Interviewer: The target is a MoaD/ThiS family protein from Nonomuraea, with this sequence: MATGKIRYWAAAKEAAGVAEEPFDALTLGELMTKITQNRTELARVVRRCSFLVDGTPVGRRPHDEVILGDGVTVEVLPPFAGG

The starting antibody Fv, numbered sequentially along each chain, is: VH: EVQLVESGGGLVQPDGSLRLSCAVSGYTIDDDYLQNWIRQTPGKGLEWVASVLFEEFKRYNPSVKGRITISRDGSKNTFYLQMNSLRAEDTAVYYCAKYDLLDDVFGFDVWGQGTLVTVSS VL: DIQLTQSPSSLSASVGDRVTITCRASKSLNVNGKNNLNWYQQKPGRAPKLLIYAASNLQSGVPSRFSGSGSGTDFTLTISSLQPEDFATYYCQQGNLKLPTFGQGTKVEIK

Predicted structure:
Amino acid sequence: MATGKIRYWAAAKEAAGVAEEPFDALTLGELMTKITQNRTELARVVRRCSFLVDGTPVGRRPHDEVILGDGVTVEVLPPFAGG
Amino acid sequence: EVQLVESGGGLVQPDGSLRLSCAVSGYTIDDDYLQNWIRQTPGKGLEWVASVLFEEFKRYNPSVKGRITISRDGSKNTFYLQMNSLRAEDTAVYYCAKYDLLDDVFGFDVWGQGTLVTVSS
Amino acid sequence: DIQLTQSPSSLSASVGDRVTITCRASKSLNVNGKNNLNWYQQKPGRAPKLLIYAASNLQSGVPSRFSGSGSGTDFTLTISSLQPEDFATYYCQQGNLKLPTFGQGTKVEIK
């Protein structure tokens, strides 16, 4: 089991209710499932987010194919369209 | 066509200040694009200076942290580099550059023409 | 900091020659099976231009004589048949967005 830290920015931070939290997940897909359980607004926001895994963009890779190593930081970056 | 155009370079005295601008056309700086400043000197080559995605997401090279601030103005589709307490080692050509966070292209894919900043002795 | 060291620092070659430039990283650039290394071309008086991303992917509009290879810490840019317009300086760059870094450059002169 990989353990790490997920950090939320902007609208994702508001939807998560915290700036960051620890996680326990092996893939980005598993992580997305865990963080969105019982978090309807976060589930909506993350569908349009981009992600960094230890500073490296995920891009369009399927999230279940993105392996998370121990101690990684995942950053959740919503689109920044103004208002 | 995507285009980035720098302006604001010039001659400045040590400890002086200067603001560089990067005017963007062909995309909206509010999207999933990281906006970047990269500088180049004969001695140090290419050096990443700063990046901004949105107000709360800014990154700086440690070599310039505390003296340089990156910012953006979505209404003008423009981003900026505020440079304070300038030193001789800040003399360089400054480029602005785009990075798409969602595309499969992972690099600085479009650059401006560069603007020269000279910190006089 | 990830340091990138290019070899050679400069070279001269004839039109039609195969040219190889190497980039060595101070730590592995392999992240989740993706090698986070890019190549840029810079002609005198111009900004750098992205040629190769993620070690081996050719950027749109770049001639097929350019190719990239390598993994981990050792990477290579190859020009299969050097053309007069390939006279330029080439840079490798590692793509960790916390602190992107560039190699020192390799100047290619056409003889």

Designer: Every structure and outcome here is a computed prediction, with no experiment to confirm it.

Interviewer: Does VH L101M improve or worsen binding to the target?

Designer: Neither; the prediction is neutral, so the starting design stays. VH Leu101 only grazes the target around Ser50, Leu52, Pro57 and Leu77. Methionine settles against Leu52, apparently too small a gain to matter.

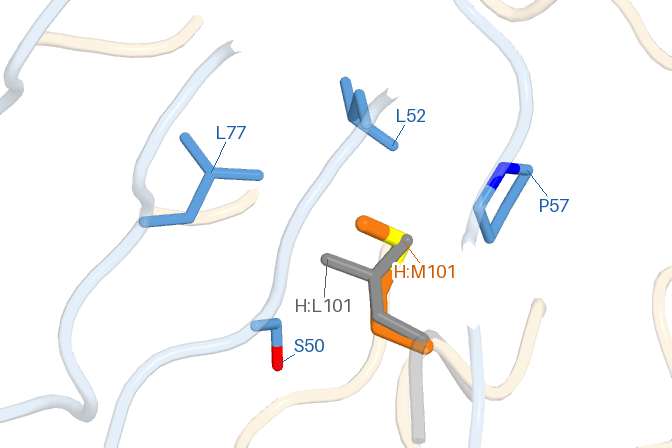
VH L101M near target Ser50, Leu52, Pro57 and Leu77, with the old side chain gray, the new one orange and the target blue. The close-ups each come from a single predicted structure, whose polar contacts are dashed; only those that persist from model to model count as bonds in the text.

Interviewer: What does VH D32H do for target engagement?

Designer: Predicted engagement is far stronger, making this the best design so far. The aspartate hardly reaches target Pro78 and Pro79. Histidine packs against Cys49, Ser50 and Pro79, and hydrogen-bonds to Ser50 and the Arg48 backbone. A ring with polar nitrogens seems well suited to this mixed surface, even though VH Phe57 loses target Leu52.

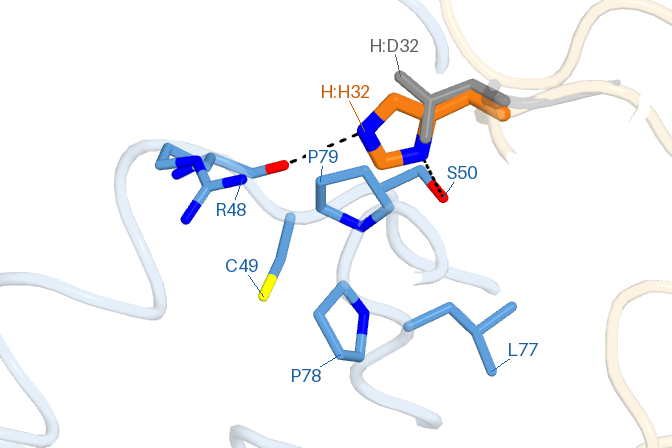
VH D32H with target Arg48, Cys49, Ser50 and Pro79.

Interviewer: Does VH F54V + VL L97Y hold the target more firmly than the best design so far?

Designer: No, much less firmly in the prediction. Valine keeps target Phe80 but loses Trp9 and Ala10. VL Tyr97 lies against target Leu52 and Gly55, giving up the leucine's Pro57 contact and backbone hydrogen bond to Gly55. VL Asn36 and Asn96 lose hydrogen bonds too. Either mutation could be responsible.

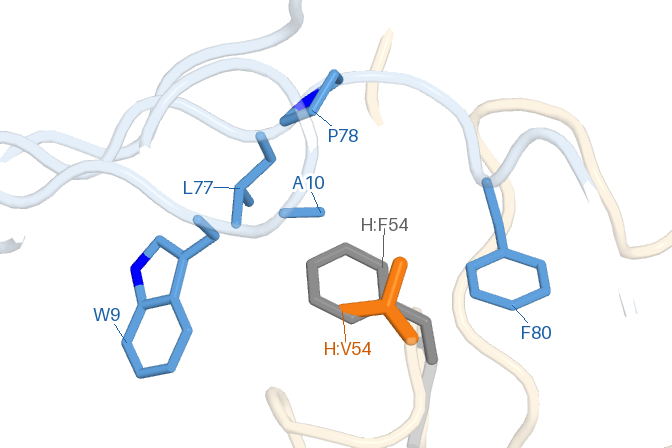
VH F54V with target Trp9, Ala10 and Phe80.

Interviewer: How does VH L102N affect recognition?

Designer: Predicted recognition is essentially the same, so leucine stays. Asparagine replaces packing against target Ser50 with a hydrogen bond to it, and the backbone bond to Arg60 survives. A small polar target residue can plausibly accept either partner.

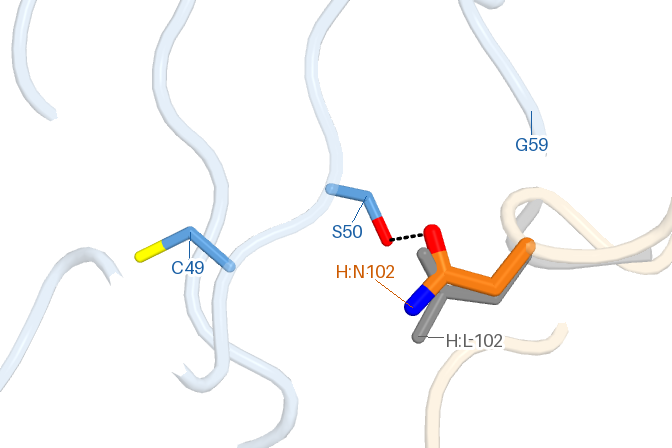
VH L102N with target Cys49, Ser50 and Gly59.

Interviewer: Would VH H32G bind better or worse than the best design so far?

Designer: Worse, by the prediction. Glycine barely reaches target Pro79, and the histidine's packing and hydrogen bonds around Arg48, Cys49 and Ser50 disappear. This suggests histidine contributes something of its own, beyond removing the original negative charge.

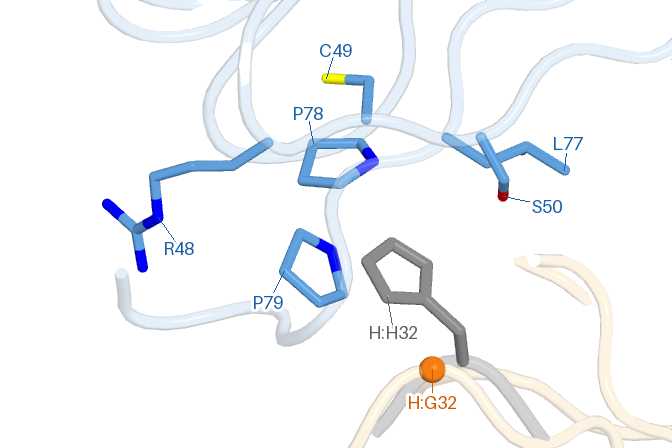
VH H32G with target Arg48, Cys49, Ser50 and Pro79.

Interviewer: Does VH L102T improve or worsen binding?

Designer: It is predicted to worsen it. The backbone hydrogen bond to target Arg60 remains, but the Ser50 contact goes. Leucine and asparagine both reach that serine, whereas threonine, which branches close to the backbone, may be too short.

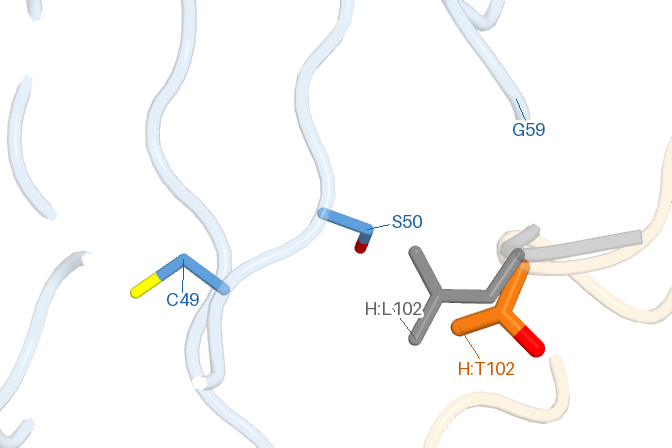
VH L102T with target Cys49, Ser50 and Gly59.

Interviewer: What do you predict for engagement with VH Y99F?

Designer: Probably no change, so tyrosine stays. Both rings rest against target Pro57, as aromatic rings often do with proline. The hydroxyl appears dispensable.

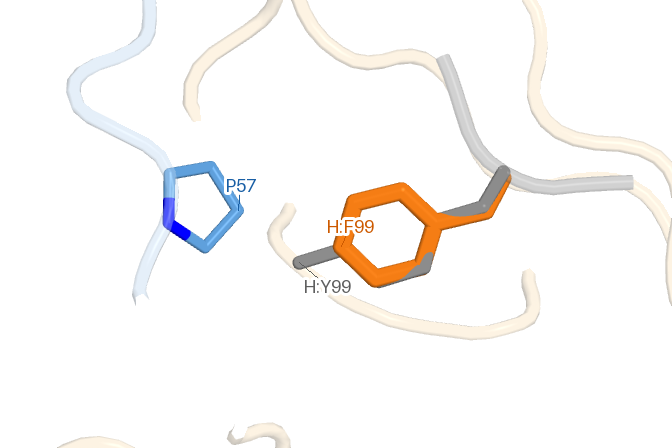
VH Y99F with target Pro57.

Interviewer: Does VH L53Y + VH D104S leave the target bound more firmly?

Designer: No, about as firmly in the prediction, and neither is kept. Tyrosine retains the leucine's contact with target Leu77, adds Pro78 and hydrogen-bonds to its backbone. Serine gives up the aspartate's contact with Arg60, while VH Phe54 slips off target Trp9 and Ala10. Gains and losses may cancel.

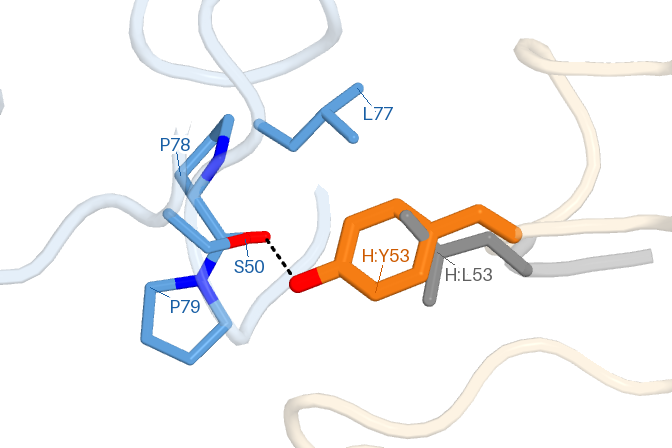
VH L53Y with target Leu77, Pro78 and Pro79.

Interviewer: What is the effect of VH L101I on recognition?

Designer: Predicted recognition suffers. By this step VH Leu101 rests on target Pro57, and isoleucine contacts Ser50 and Leu77 instead. VH His32 loses its packing against Ser50, and VH Leu102 its backbone bond to Arg60. Methionine was tolerated earlier, so branching near the backbone may be what disturbs the neighbours.

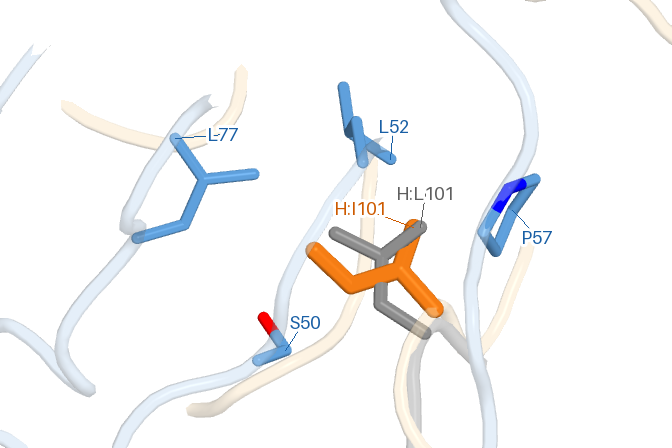
VH L101I with target Ser50, Leu52, Pro57 and Leu77.

Interviewer: Would VH D103T bind better or worse?

Designer: Better, as predicted, and it becomes the best design so far. The aspartate forms a salt bridge with target Arg60 in the starting design, but now only brushes Gly59 and Arg60, as does threonine. Its own contacts therefore don't explain the gain. The effect may be indirect: among other shifts, VH Phe57 regains target Leu52 and VL Asn96 hydrogen-bonds to target Thr56.

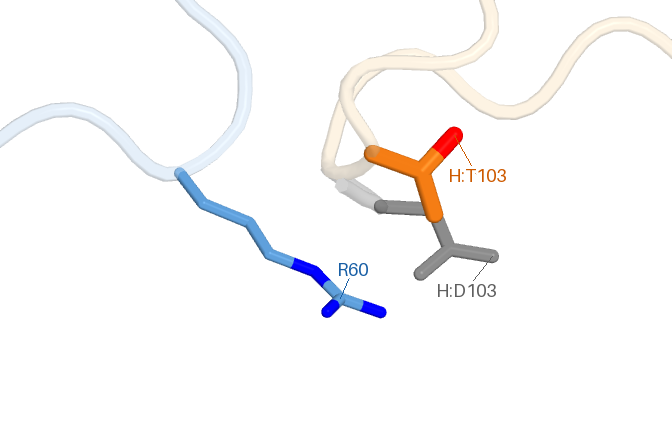
VH D103T with target Arg60.

Interviewer: Does VH F57Y + VL G95S improve or worsen binding?

Designer: The prediction is that it worsens it. Tyrosine keeps target Trp9 and Leu77 but loses Leu52, perhaps because a hydroxyl suits that hydrophobic patch poorly. VL Ser95, like the glycine, hardly meets the target, though neighbouring VL Asn96 loses its bond to target Thr56. The two mutations' effects can't be separated.

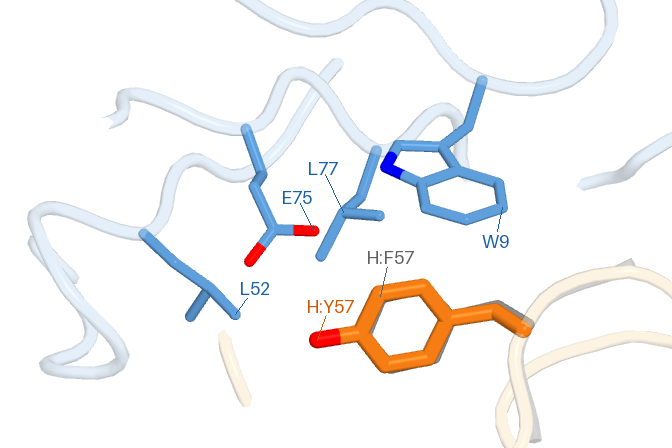
VH F57Y with target Trp9, Leu52, Glu75 and Leu77.

Interviewer: What follows for engagement from VL N32W + VL G95P?

Designer: Probably stronger engagement, and the pair is carried forward as the best design so far. The asparagine touches target Arg61 and Ile67. Tryptophan keeps the hydrogen bond to the Ile67 backbone and spreads across Val53, Thr56, Val58, Arg61, Val66 and Ile67. A broad ring suits that largely nonpolar patch. Proline makes no lasting contact but could stiffen its loop, so neither mutation can take sole credit.

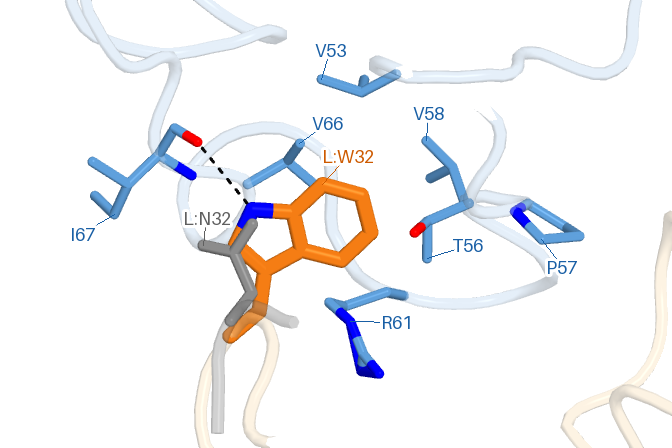
VL N32W with target Val53, Thr56, Val58, Arg61, Val66 and Ile67.

Interviewer: Does VL N36M hold the target more firmly?

Designer: No, less firmly in the prediction. The asparagine only skims target Thr56, and methionine skims Thr56, Pro57 and Arg61. Farther away, VH Asp30 loses its packing and backbone bond with target Phe80. The local contacts offer no clear explanation.

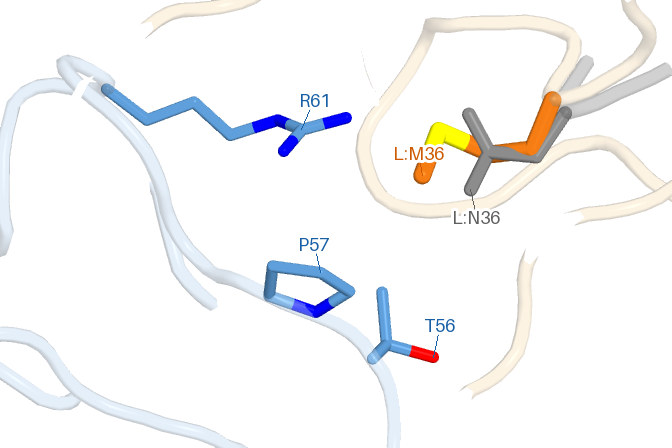
VL N36M with target Thr56, Pro57 and Arg61.

Interviewer: How does VL K98N affect recognition?

Designer: It looks essentially the same in the prediction, so lysine stays. A salt bridge to target Asp54 gives way to a hydrogen bond with that residue's backbone. The charge pairing seems replaceable.

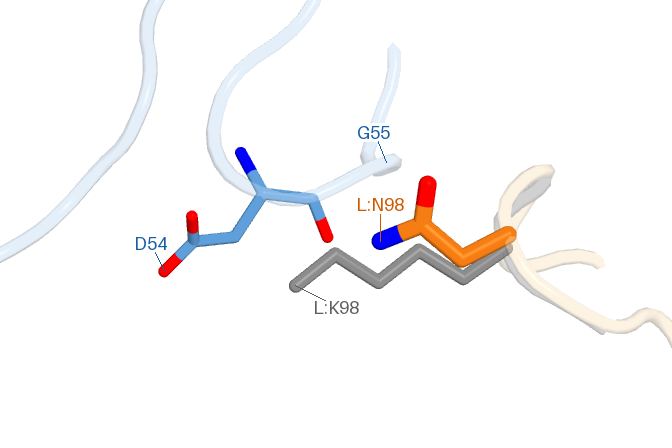
VL K98N with target Asp54 and Gly55.

Interviewer: Would VH F57V + VL N96Q bind better or worse?

Designer: Far worse, according to the prediction. Valine still touches target Trp9 and Leu77 but misses Leu52, and VH Phe54 comes away from target Trp9 and Ala10. The longer glutamine keeps the asparagine's bond to the target Asp54 backbone but loses the Gly55 packing and Thr56 hydrogen bond. Both sites seem to fit less well, and either could dominate.

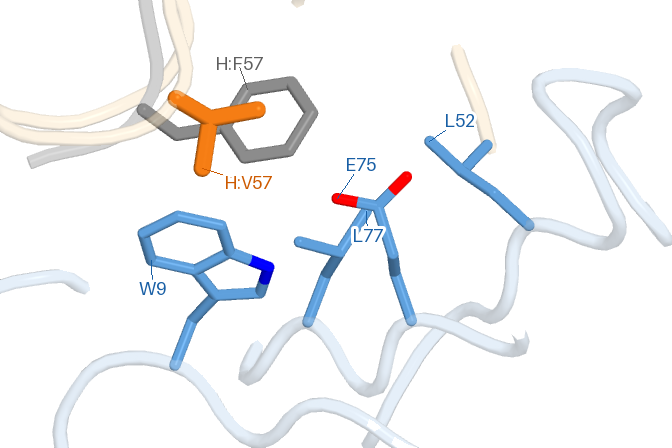
VH F57V with target Trp9, Leu52, Glu75 and Leu77.

Interviewer: Does VH F54I + VH L102K improve or worsen binding?

Designer: Neither; it is predicted to be neutral, and the pair is not kept. Isoleucine retains target Phe80 but loses Trp9, Ala10 and Leu77. Lysine trades packing against Ser50 for a hydrogen bond to the Cys49 backbone, and keeps the backbone bond to Arg60. Lysine may be compensating, or VH Phe54 may matter less than its contacts suggest.

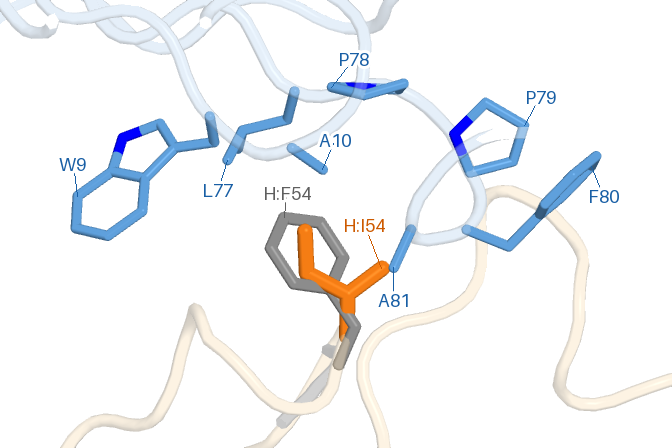
VH F54I with target Trp9, Ala10, Leu77 and Phe80.

Interviewer: What do you expect for engagement with VH F106N?

Designer: Probably no change, so phenylalanine stays. Its ring lies against target Pro57 and Gly59, while asparagine barely reaches Pro57. VL Leu97 picks up a contact with that proline, which may offset the loss.

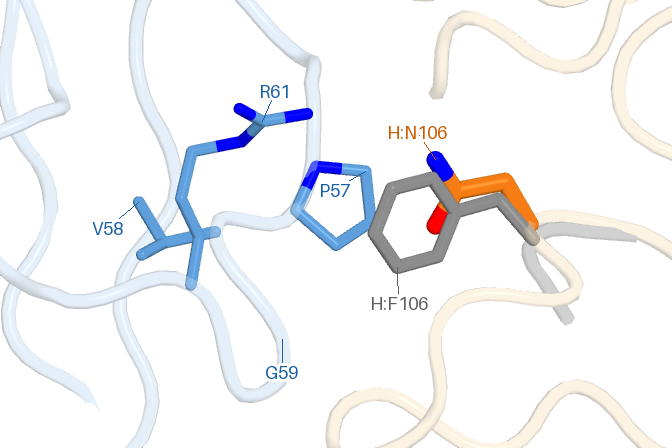
VH F106N with target Pro57, Val58, Gly59 and Arg61.

Interviewer: Which design is best overall, and what does this target want?

Designer: The best carries VH D32H + VH D103T + VL N32W + VL G95P. It is predicted to bind far better than the start, with a confidently modelled interface. Its sequence is: VH: EVQLVESGGGLVQPDGSLRLSCAVSGYTIDDHYLQNWIRQTPGKGLEWVASVLFEEFKRYNPSVKGRITISRDGSKNTFYLQMNSLRAEDTAVYYCAKYDLLTDVFGFDVWGQGTLVTVSS VL: DIQLTQSPSSLSASVGDRVTITCRASKSLNVWGKNNLNWYQQKPGRAPKLLIYAASNLQSGVPSRFSGSGSGTDFTLTISSLQPEDFATYYCQQPNLKLPTFGQGTKVEIK

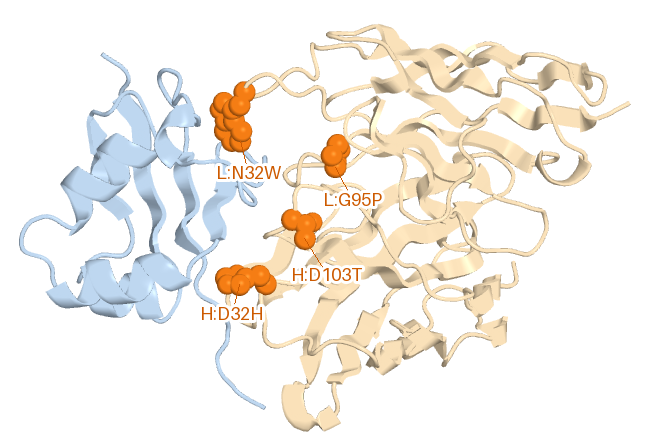
The final complex, with the target pale blue, the binder pale orange and side chains that differ from the start as orange spheres.

Designer: The predictions most clearly favor histidine at VH 32, packing and hydrogen-bonding around target Arg48, Cys49, Ser50 and Pro79. They also favor threonine over aspartate at VH 103, and tryptophan at VL 32 on the patch around target Val58, Val66 and Ile67, though only as seen together with VL Pro95.

On the evidence of paired mutations, they favor keeping VH Phe57 against target Trp9, Leu52 and Leu77, and VL Asn96 and Leu97 along the target's Asp54 to Thr56 turn. VH Phe54 covers target Trp9 and Phe80, but the need for its ring is uncertain. VH 102 appears to need enough reach for target Cys49 or Ser50, whether polar or nonpolar. The VH Tyr99 hydroxyl, VH Phe106 ring and VL Lys98 charge each look optional.

The predictions disfavor glycine or aspartate at VH 32, isoleucine at VH 101, threonine at VH 102 and methionine at VL 36.